Reading a minibinder's interface one variant at a time

The target, a pyruvate carboxyltransferase domain-containing protein from Bacillales: MNKLWLEDTTLREGEQSPGVSFNLEEKVQIAKYLDSVGVTAIEVGTPAMGGPETEAISAILNAGISARLIGWNRGRKSDLEASFACGLNSVHIGLPASDHHLQNKFEKSREWVVETMQELVQYAKSQGAWVSVSAEDSGRAEEDFLVHYAKAAKEAGADRMRCSDTIGILTPFKAHDLFRKISIESGLPIMAHMHNDFGLATANTLAAVKGGATHVHFTVNGLGERAGLAPIDEVLLGLIKHNQIDLNVNLSLLKELSEYVSVASGRPISKNKAVTGDAMFAHESGIHVDGVLKIPEAFEPYPPELVGGERKIVIGKHSGSNAILYILHKHNVNAQRDELEKVVEQVRYKAVTSKQEITDEEVISIYEEYKQVRLT

The starting binder, a 69-residue minibinder: GLSPAERYRERFRAGWPELSKEEREAALLIVRHGRTKEAFFDFMARRQEAGRGDSSAAELLADARRFLR

The two are predicted to dock like this:
Amino acid sequence: MNKLWLEDTTLREGEQSPGVSFNLEEKVQIAKYLDSVGVTAIEVGTPAMGGPETEAISAILNAGISARLIGWNRGRKSDLEASFACGLNSVHIGLPASDHHLQNKFEKSREWVVETMQELVQYAKSQGAWVSVSAEDSGRAEEDFLVHYAKAAKEAGADRMRCSDTIGILTPFKAHDLFRKISIESGLPIMAHMHNDFGLATANTLAAVKGGATHVHFTVNGLGERAGLAPIDEVLLGLIKHNQIDLNVNLSLLKELSEYVSVASGRPISKNKAVTGDAMFAHESGIHVDGVLKIPEAFEPYPPELVGGERKIVIGKHSGSNAILYILHKHNVNAQRDELEKVVEQVRYKAVTSKQEITDEEVISIYEEYKQVRLT
Amino acid sequence: GLSPAERYRERFRAGWPELSKEEREAALLIVRHGRTKEAFFDFMARRQEAGRGDSSAAELLADARRFLR
């Protein structure tokens, strides 16, 4: 019975990564992947930008996507009008909540932002829309003000409030407590939107849900401003495995989705990235390789196929004869373990010298060279 | 018709299922080396024009590494 609102913002927040720009066809393909994963909603862009942005939003609207499609809007009626003109009937309104932003960027009072938010919510509701509002920079906003803002949003008819940790400064304990307070005292559904400036975005998202958040925001590969947002793969796995929430999602698409977005965005996936990095199911050391080949769950937190990944045996400095024998037999090279002592030694020297993985072909070549020397 | 590069671009736009596993690995390798998806399309087109379109998976990845040099 534990149902969360799973919302991806790759096409809006993710595109705010410097140098990232998706073309229309890529946006449609990403939306289709996200729909196949089973996300609840997709934040598809900013209609007020016009031109290519609204063309892409129109294409997504016509792609047969079952997820809810949400347009992002500044706190302006004309932005909302642009969202409705594109055919969106679900809108998000971005407004500041911290004194830092209100005083220094907008030169406006807290009272102004609440009144502006309520007027825009009421307008959008009068148009029949589903309406989300943000408290941008919530990590630096006063908690009592956030509660007041959430109550005012509910009074105006907002369907949800997004609490955005805009500069990624929350910790999991603070996120838990903040979201508990706002959720309990306002009674409004609260979304966690967590930036990764200190590497805490995923943990803060899981903690916010534990505290009472019912909506979560994420991007493919963690794309977003600066250090990005909580990555979809980490959030989904974390919610299922650690928060123990039953989600109706297709995790087996996660690796493929991450790879597509990596190529489309030009942003490589770090080899050691959690869940979707190439090292996630790669095993090199002799103890781990022997164990994994016999009993995979001894050294893997879940099977690689759960997330569309693949186990890999890596040959390098820490490889023993079992790993080398495995590679040789995989390529139909008839070798026995007792003839590999010198081969292991040569592989280790080459790995240290080159500072790279030893390819299967290089392993075979070393074996054949050693075999030929023995026969002469 | 479409040029070889335009054909690979069109296949990428249709999604990952239109690319083989080896073609996907080559694209990821190229992006990992700081190059663009357009470099991948150019690489694939050059291979096809050179008559190497039927080469093995190992040859595809070896060719990609040479292209990145």

The site on the target combines a helical surface, running from Glu256 to Ala264 with Glu26 alongside, and a loop that includes Gly266, Pro268 and Ile269. The binder's Phe12, Trp16, Ala27, Leu28 and Val31 gather around the target's Val263. Its Lys21, Arg32 and Lys37 form salt bridges with the target's Glu310, Asp278 and Glu26, respectively.

All structures and binding changes here are computational predictions, not observations. Every mutation is in the binder, and each variant is built on and compared with the incumbent, the best design so far.

What happens with glutamine in place of Phe12 and Arg32, phenylalanine in place of Leu28 and isoleucine in place of Val31?

Result: a large predicted loss. The variant has no reliable placement on the target. Three side chains touching the target's Val263 change along with a salt bridge, so no single cause can be picked out.

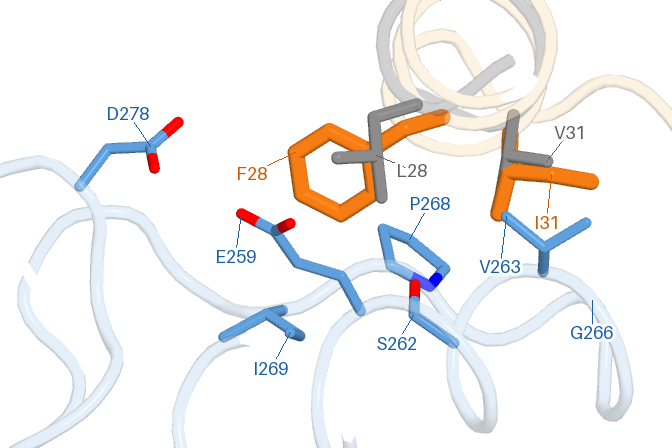
Phe28 and Ile31 near the target's Val263 and Pro268, with old side chains gray, new ones orange and target residues blue. These views use one predicted model apiece and draw its polar contacts as dashes; a bond that most other predictions lack is treated as absent in the text.

How about tyrosine in place of both Gly15 and Leu28?

Result: predicted binding is much weaker. Loop residue Gly15 only grazes the target, whereas Leu28, in helix 2, rests against its Glu259 and Val263. Either ring might crowd the interface, but the binding geometry is too uncertain to tell.

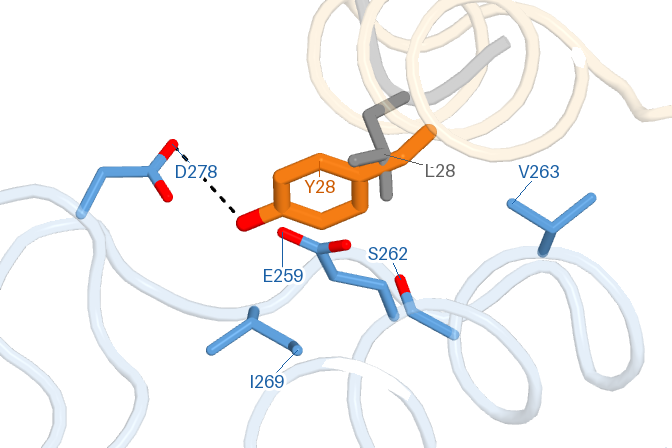
Tyrosine in place of Leu28, near the target's Glu259 and Val263.

What about glutamate in place of Pro17, tyrosine in place of Lys21 and Arg32, and methionine in place of Leu28?

Result: again a large predicted loss, with no dependable docking. Tyrosine lacks the positive charge that pairs Lys21 and Arg32 with target carboxylates, which may contribute.

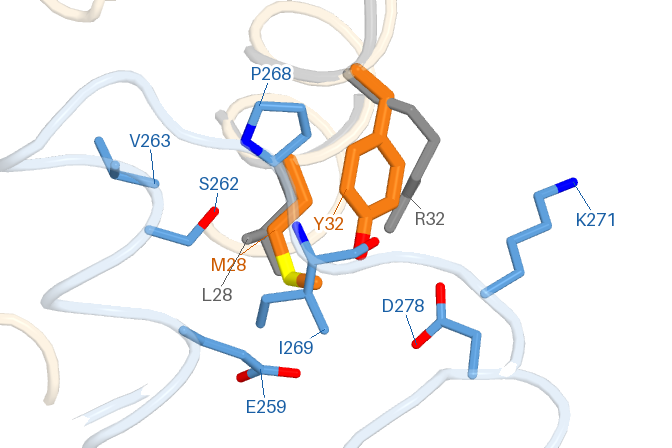
Tyr32 and Met28, laid onto the earlier design's pose, near the target's Val263 and Asp278.

What does arginine in place of Ala14 do, together with phenylalanine in place of Leu19?

Result: a predicted gain, making this the incumbent. Arg14, in helix 1, only brushes the target's Gln29, as alanine does, and loop position 19 has no lasting contact either way. The contacts do not explain the gain.

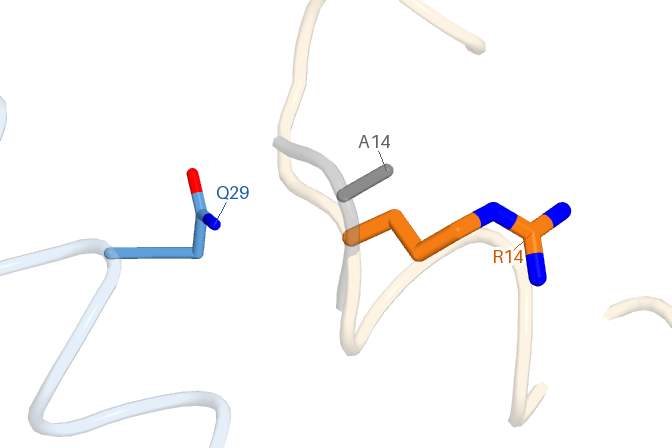
Arginine in place of Ala14, beside the target's Gln29.

What follows from tryptophan in place of Phe12 and alanine in place of Glu22?

Result: predicted binding is stronger, and both mutations carry forward. Trp12, in helix 1, keeps phenylalanine's contacts with the target's Glu26, Tyr260, Val263 and Ala264, and adds a hydrogen bond to Glu26, which its ring NH can donate. Hydrogen bonds to the target's backbone from Trp16 and Lys37 disappear. Position 22 stays off the interface, so Trp12 is the likelier cause, though it is not tested alone.

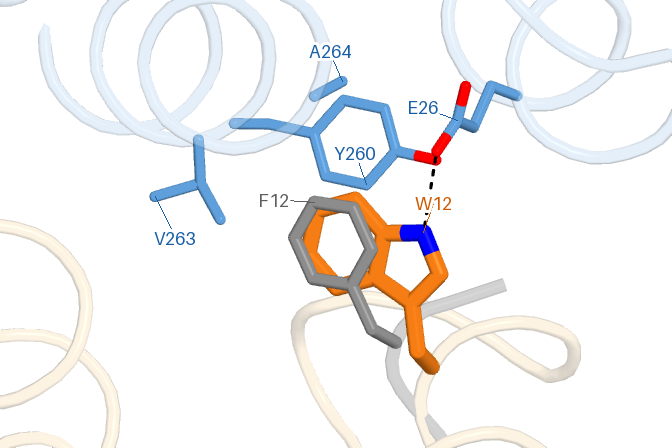
Tryptophan in place of Phe12, among the target's Glu26, Tyr260, Val263 and Ala264.

How does the binder fare with tryptophan in place of Arg14 and methionine in place of Lys21?

Result: a predicted loss. Trp14 still only skims the target's Gln29, while uncharged Met21 gives up the salt bridge to Glu310. That may outweigh a new bridge from the binder's Arg13 to the target's Glu25.

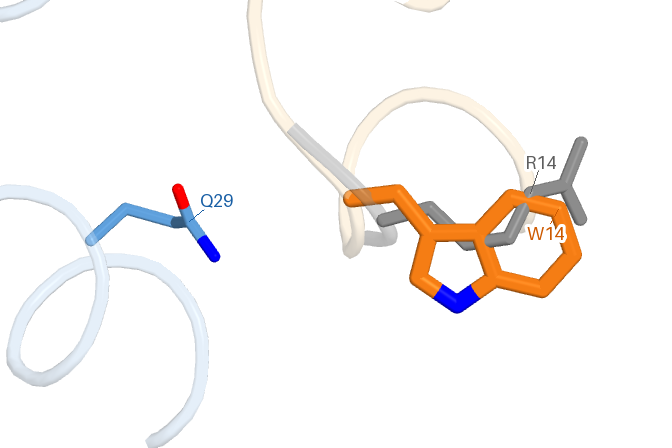
Tryptophan in place of Arg14, beside the target's Gln29.

And with tyrosine in place of Arg14 and phenylalanine in place of Leu28?

Result: predicted binding is far weaker. Tyr14 remains peripheral. Phe28 leaves the target's Val263 for Ser262 and Ile269, and the binder's Val31 loses the target's Pro268. The ring seems to disturb the nonpolar fit more than new salt bridges from the binder's Arg13 and Arg24 can repay.

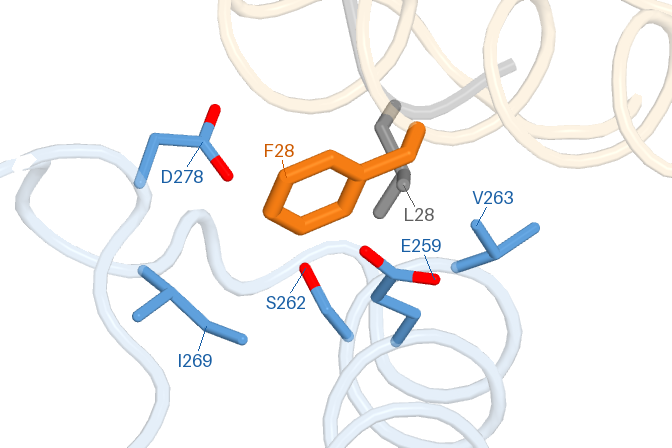
Phenylalanine in place of Leu28, near the target's Ser262, Val263 and Ile269.

What comes of phenylalanine in place of Trp12, leucine in place of Val31, arginine in place of Lys37 and glutamate in place of Ala58?

Result: the predicted loss is large. Phe12 cannot hydrogen-bond to the target's Glu26, and the binder's positions 27, 28 and 31 all lose the target's Val263. Arg37 keeps its salt bridge, but Glu58 has little contact with the target's like-charged Glu361. Loosened packing around Val263 is a plausible cause.

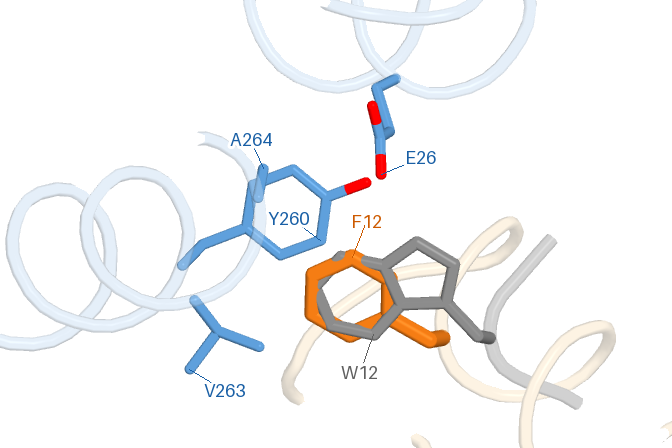
Phenylalanine in place of Trp12, near the target's Glu26 and Tyr260.

What if the binder carries serine in place of Trp12 and tryptophan in place of Pro17?

Result: much weaker predicted binding, with no trustworthy arrangement of the complex. Serine is probably too small to cover the target's Tyr260, Val263 and Ala264, though Trp17 may share the blame.

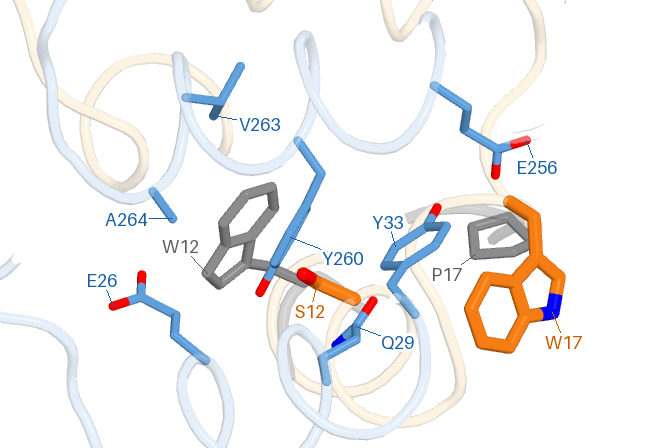
Ser12 and Trp17, near the target's Tyr33, Tyr260 and Val263.

What is the effect of phenylalanine in place of Trp16 and histidine in place of Lys37?

Result: a large predicted loss, and the binder's position becomes uncertain. Trp16 spans the target's Glu256, Glu259, Tyr260 and Val263, which a smaller ring may not manage. Histidine, mostly neutral, is also a poor salt-bridge partner for the target's Glu26.

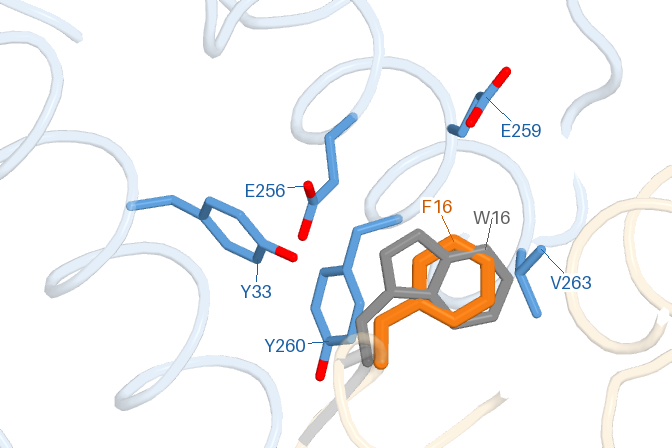
Phenylalanine in place of Trp16, near the target's Glu256, Glu259 and Tyr260.

How about serine in place of Gly15 and glutamine in place of Leu28?

Result: predicted binding is weaker. Ser15 stays marginal. Gln28 hydrogen-bonds to the target's Ser262 and the backbone of Ile269, but it no longer touches Val263, nor do the binder's Trp16 and Ala27. Polar bonds appear to be a poor exchange for that nonpolar contact.

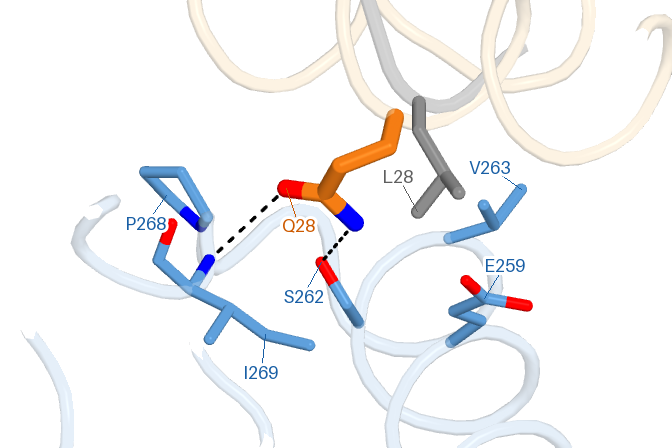
Glutamine in place of Leu28, near the target's Ser262 and Ile269.

What happens with alanine in place of Leu28 and tyrosine in place of Arg32?

Result: predicted binding falls sharply. Ala28 hardly reaches the target's Val263, and Tyr32 lies against Pro268 and Lys271 without the salt bridge to Asp278. The binder's Glu25 also comes close to the target's Glu310, an unfavorable pairing. All three effects could contribute.

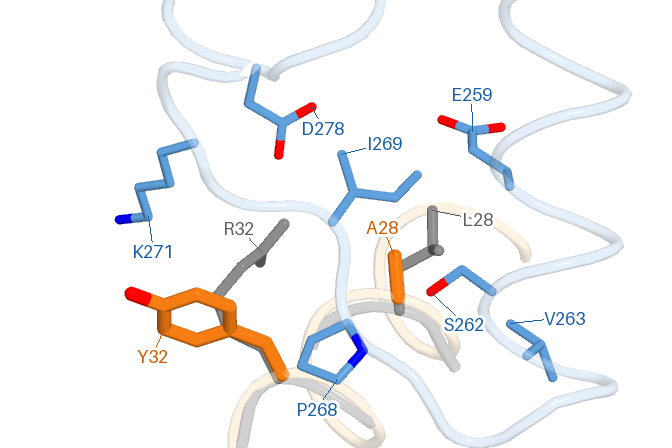
Tyr32 and Ala28, near the target's Val263, Pro268, Lys271 and Asp278.

What do lysine in place of Gly15 and glutamine in place of Pro17 bring?

Result: a predicted loss. Lys15 makes little contact. Gln17 gains hydrogen bonds to the target's Tyr33 and Glu256, but neighboring Trp16 loses Glu256 and Glu259, suggesting that the altered loop holds its tryptophan less well.

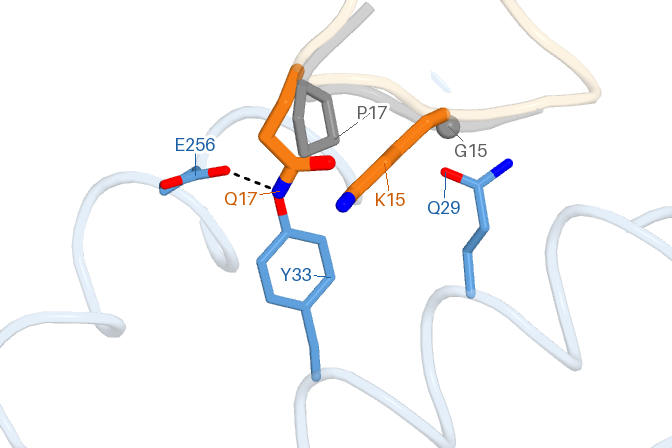
Gln17 and Lys15, near the target's Gln29, Tyr33 and Glu256.

What about glutamine in place of Leu28 with histidine in place of Ala58?

Result: weaker predicted binding. Gln28 hydrogen-bonds to the target's Ser262 and the backbone of Glu259, and His58, in helix 4, to Glu361. Yet the binder's positions 27 and 28 again lose the target's Val263, reinforcing the inference that covering it matters more.

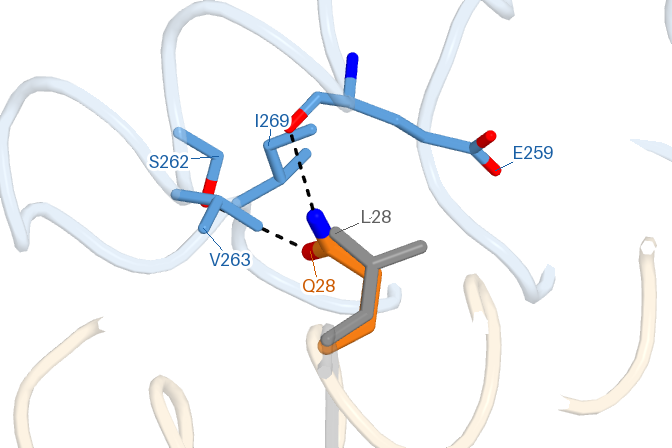
Glutamine in place of Leu28, near the target's Glu259 and Ser262.

What follows from leucine in place of Val31 and glutamate in place of Lys37?

Result: a large predicted loss. The binder docks differently, with Glu37 paired to the target's Lys241 and Leu31 grazing Leu251 and Leu306. In the old position, Glu37 would face the target's Glu26, and repulsion may help drive the move.

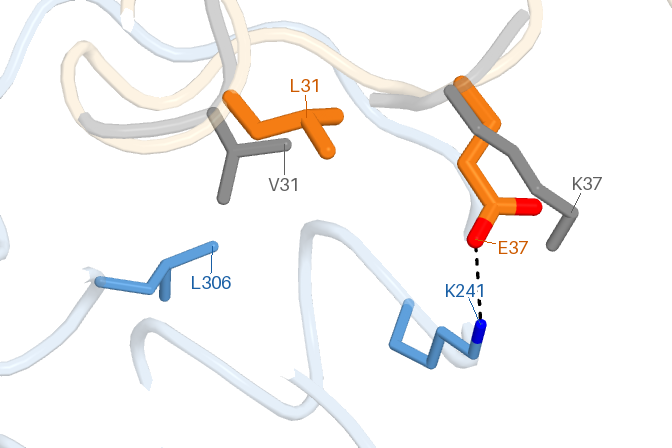
Leu31 and Glu37 with the target's Lys241 and Leu306, the old binder laid onto the new pose.

How does the binder fare with histidine in place of Pro17, phenylalanine in place of Ile30, leucine in place of Met44 and glutamate in place of Gln48?

Result: a predicted gain, and a new incumbent. None of the new side chains holds a lasting contact with the target, although the binder's Val31 now also touches the target's Arg267. The contacts leave the gain largely unexplained.

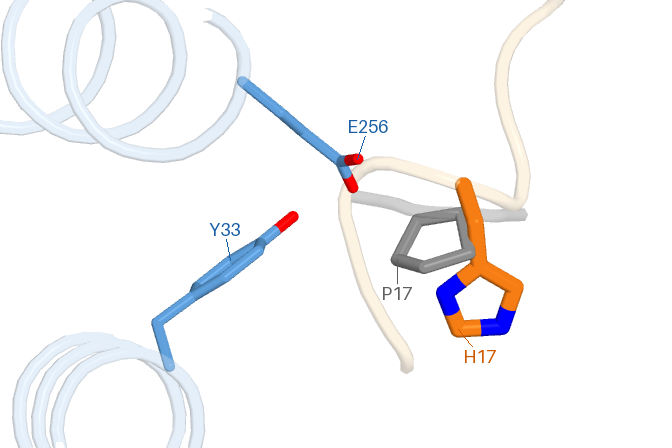
Histidine in place of Pro17, with the target's Tyr33 and Glu256.

This variant is the best overall, with a confidently modelled interface and far stronger predicted binding than the start. It carries Trp12, Arg14, His17, Phe19, Ala22, Phe30, Leu44 and Glu48.

The final sequence: GLSPAERYRERWRRGWHEFSKAEREAALLFVRHGRTKEAFFDFLARREEAGRGDSSAAELLADARRFLR

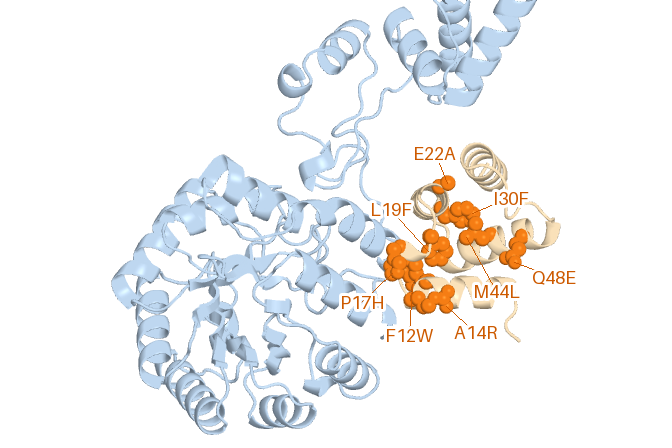
The final complex, target pale blue and binder pale orange, with side chains that differ from the start as orange spheres.

The predictions favor a binder that closely covers the target's Val263 and Tyr260. That means tryptophan at binder position 12, also hydrogen-bonding to the target's Glu26, tryptophan at 16, and the modest nonpolar side chains of Ala27, Leu28 and Val31. Around them, they favor positive charges at binder positions 21, 32 and 37, facing the target's Glu310, Asp278 and Glu26.

They disfavor shrinking either tryptophan, enlarging Val31, removing or reversing those charges, and trading contact with Val263 for hydrogen bonds. Every variant that replaces Leu28 has weaker predicted binding. Since mutations always come in combination here, each preference remains an inference.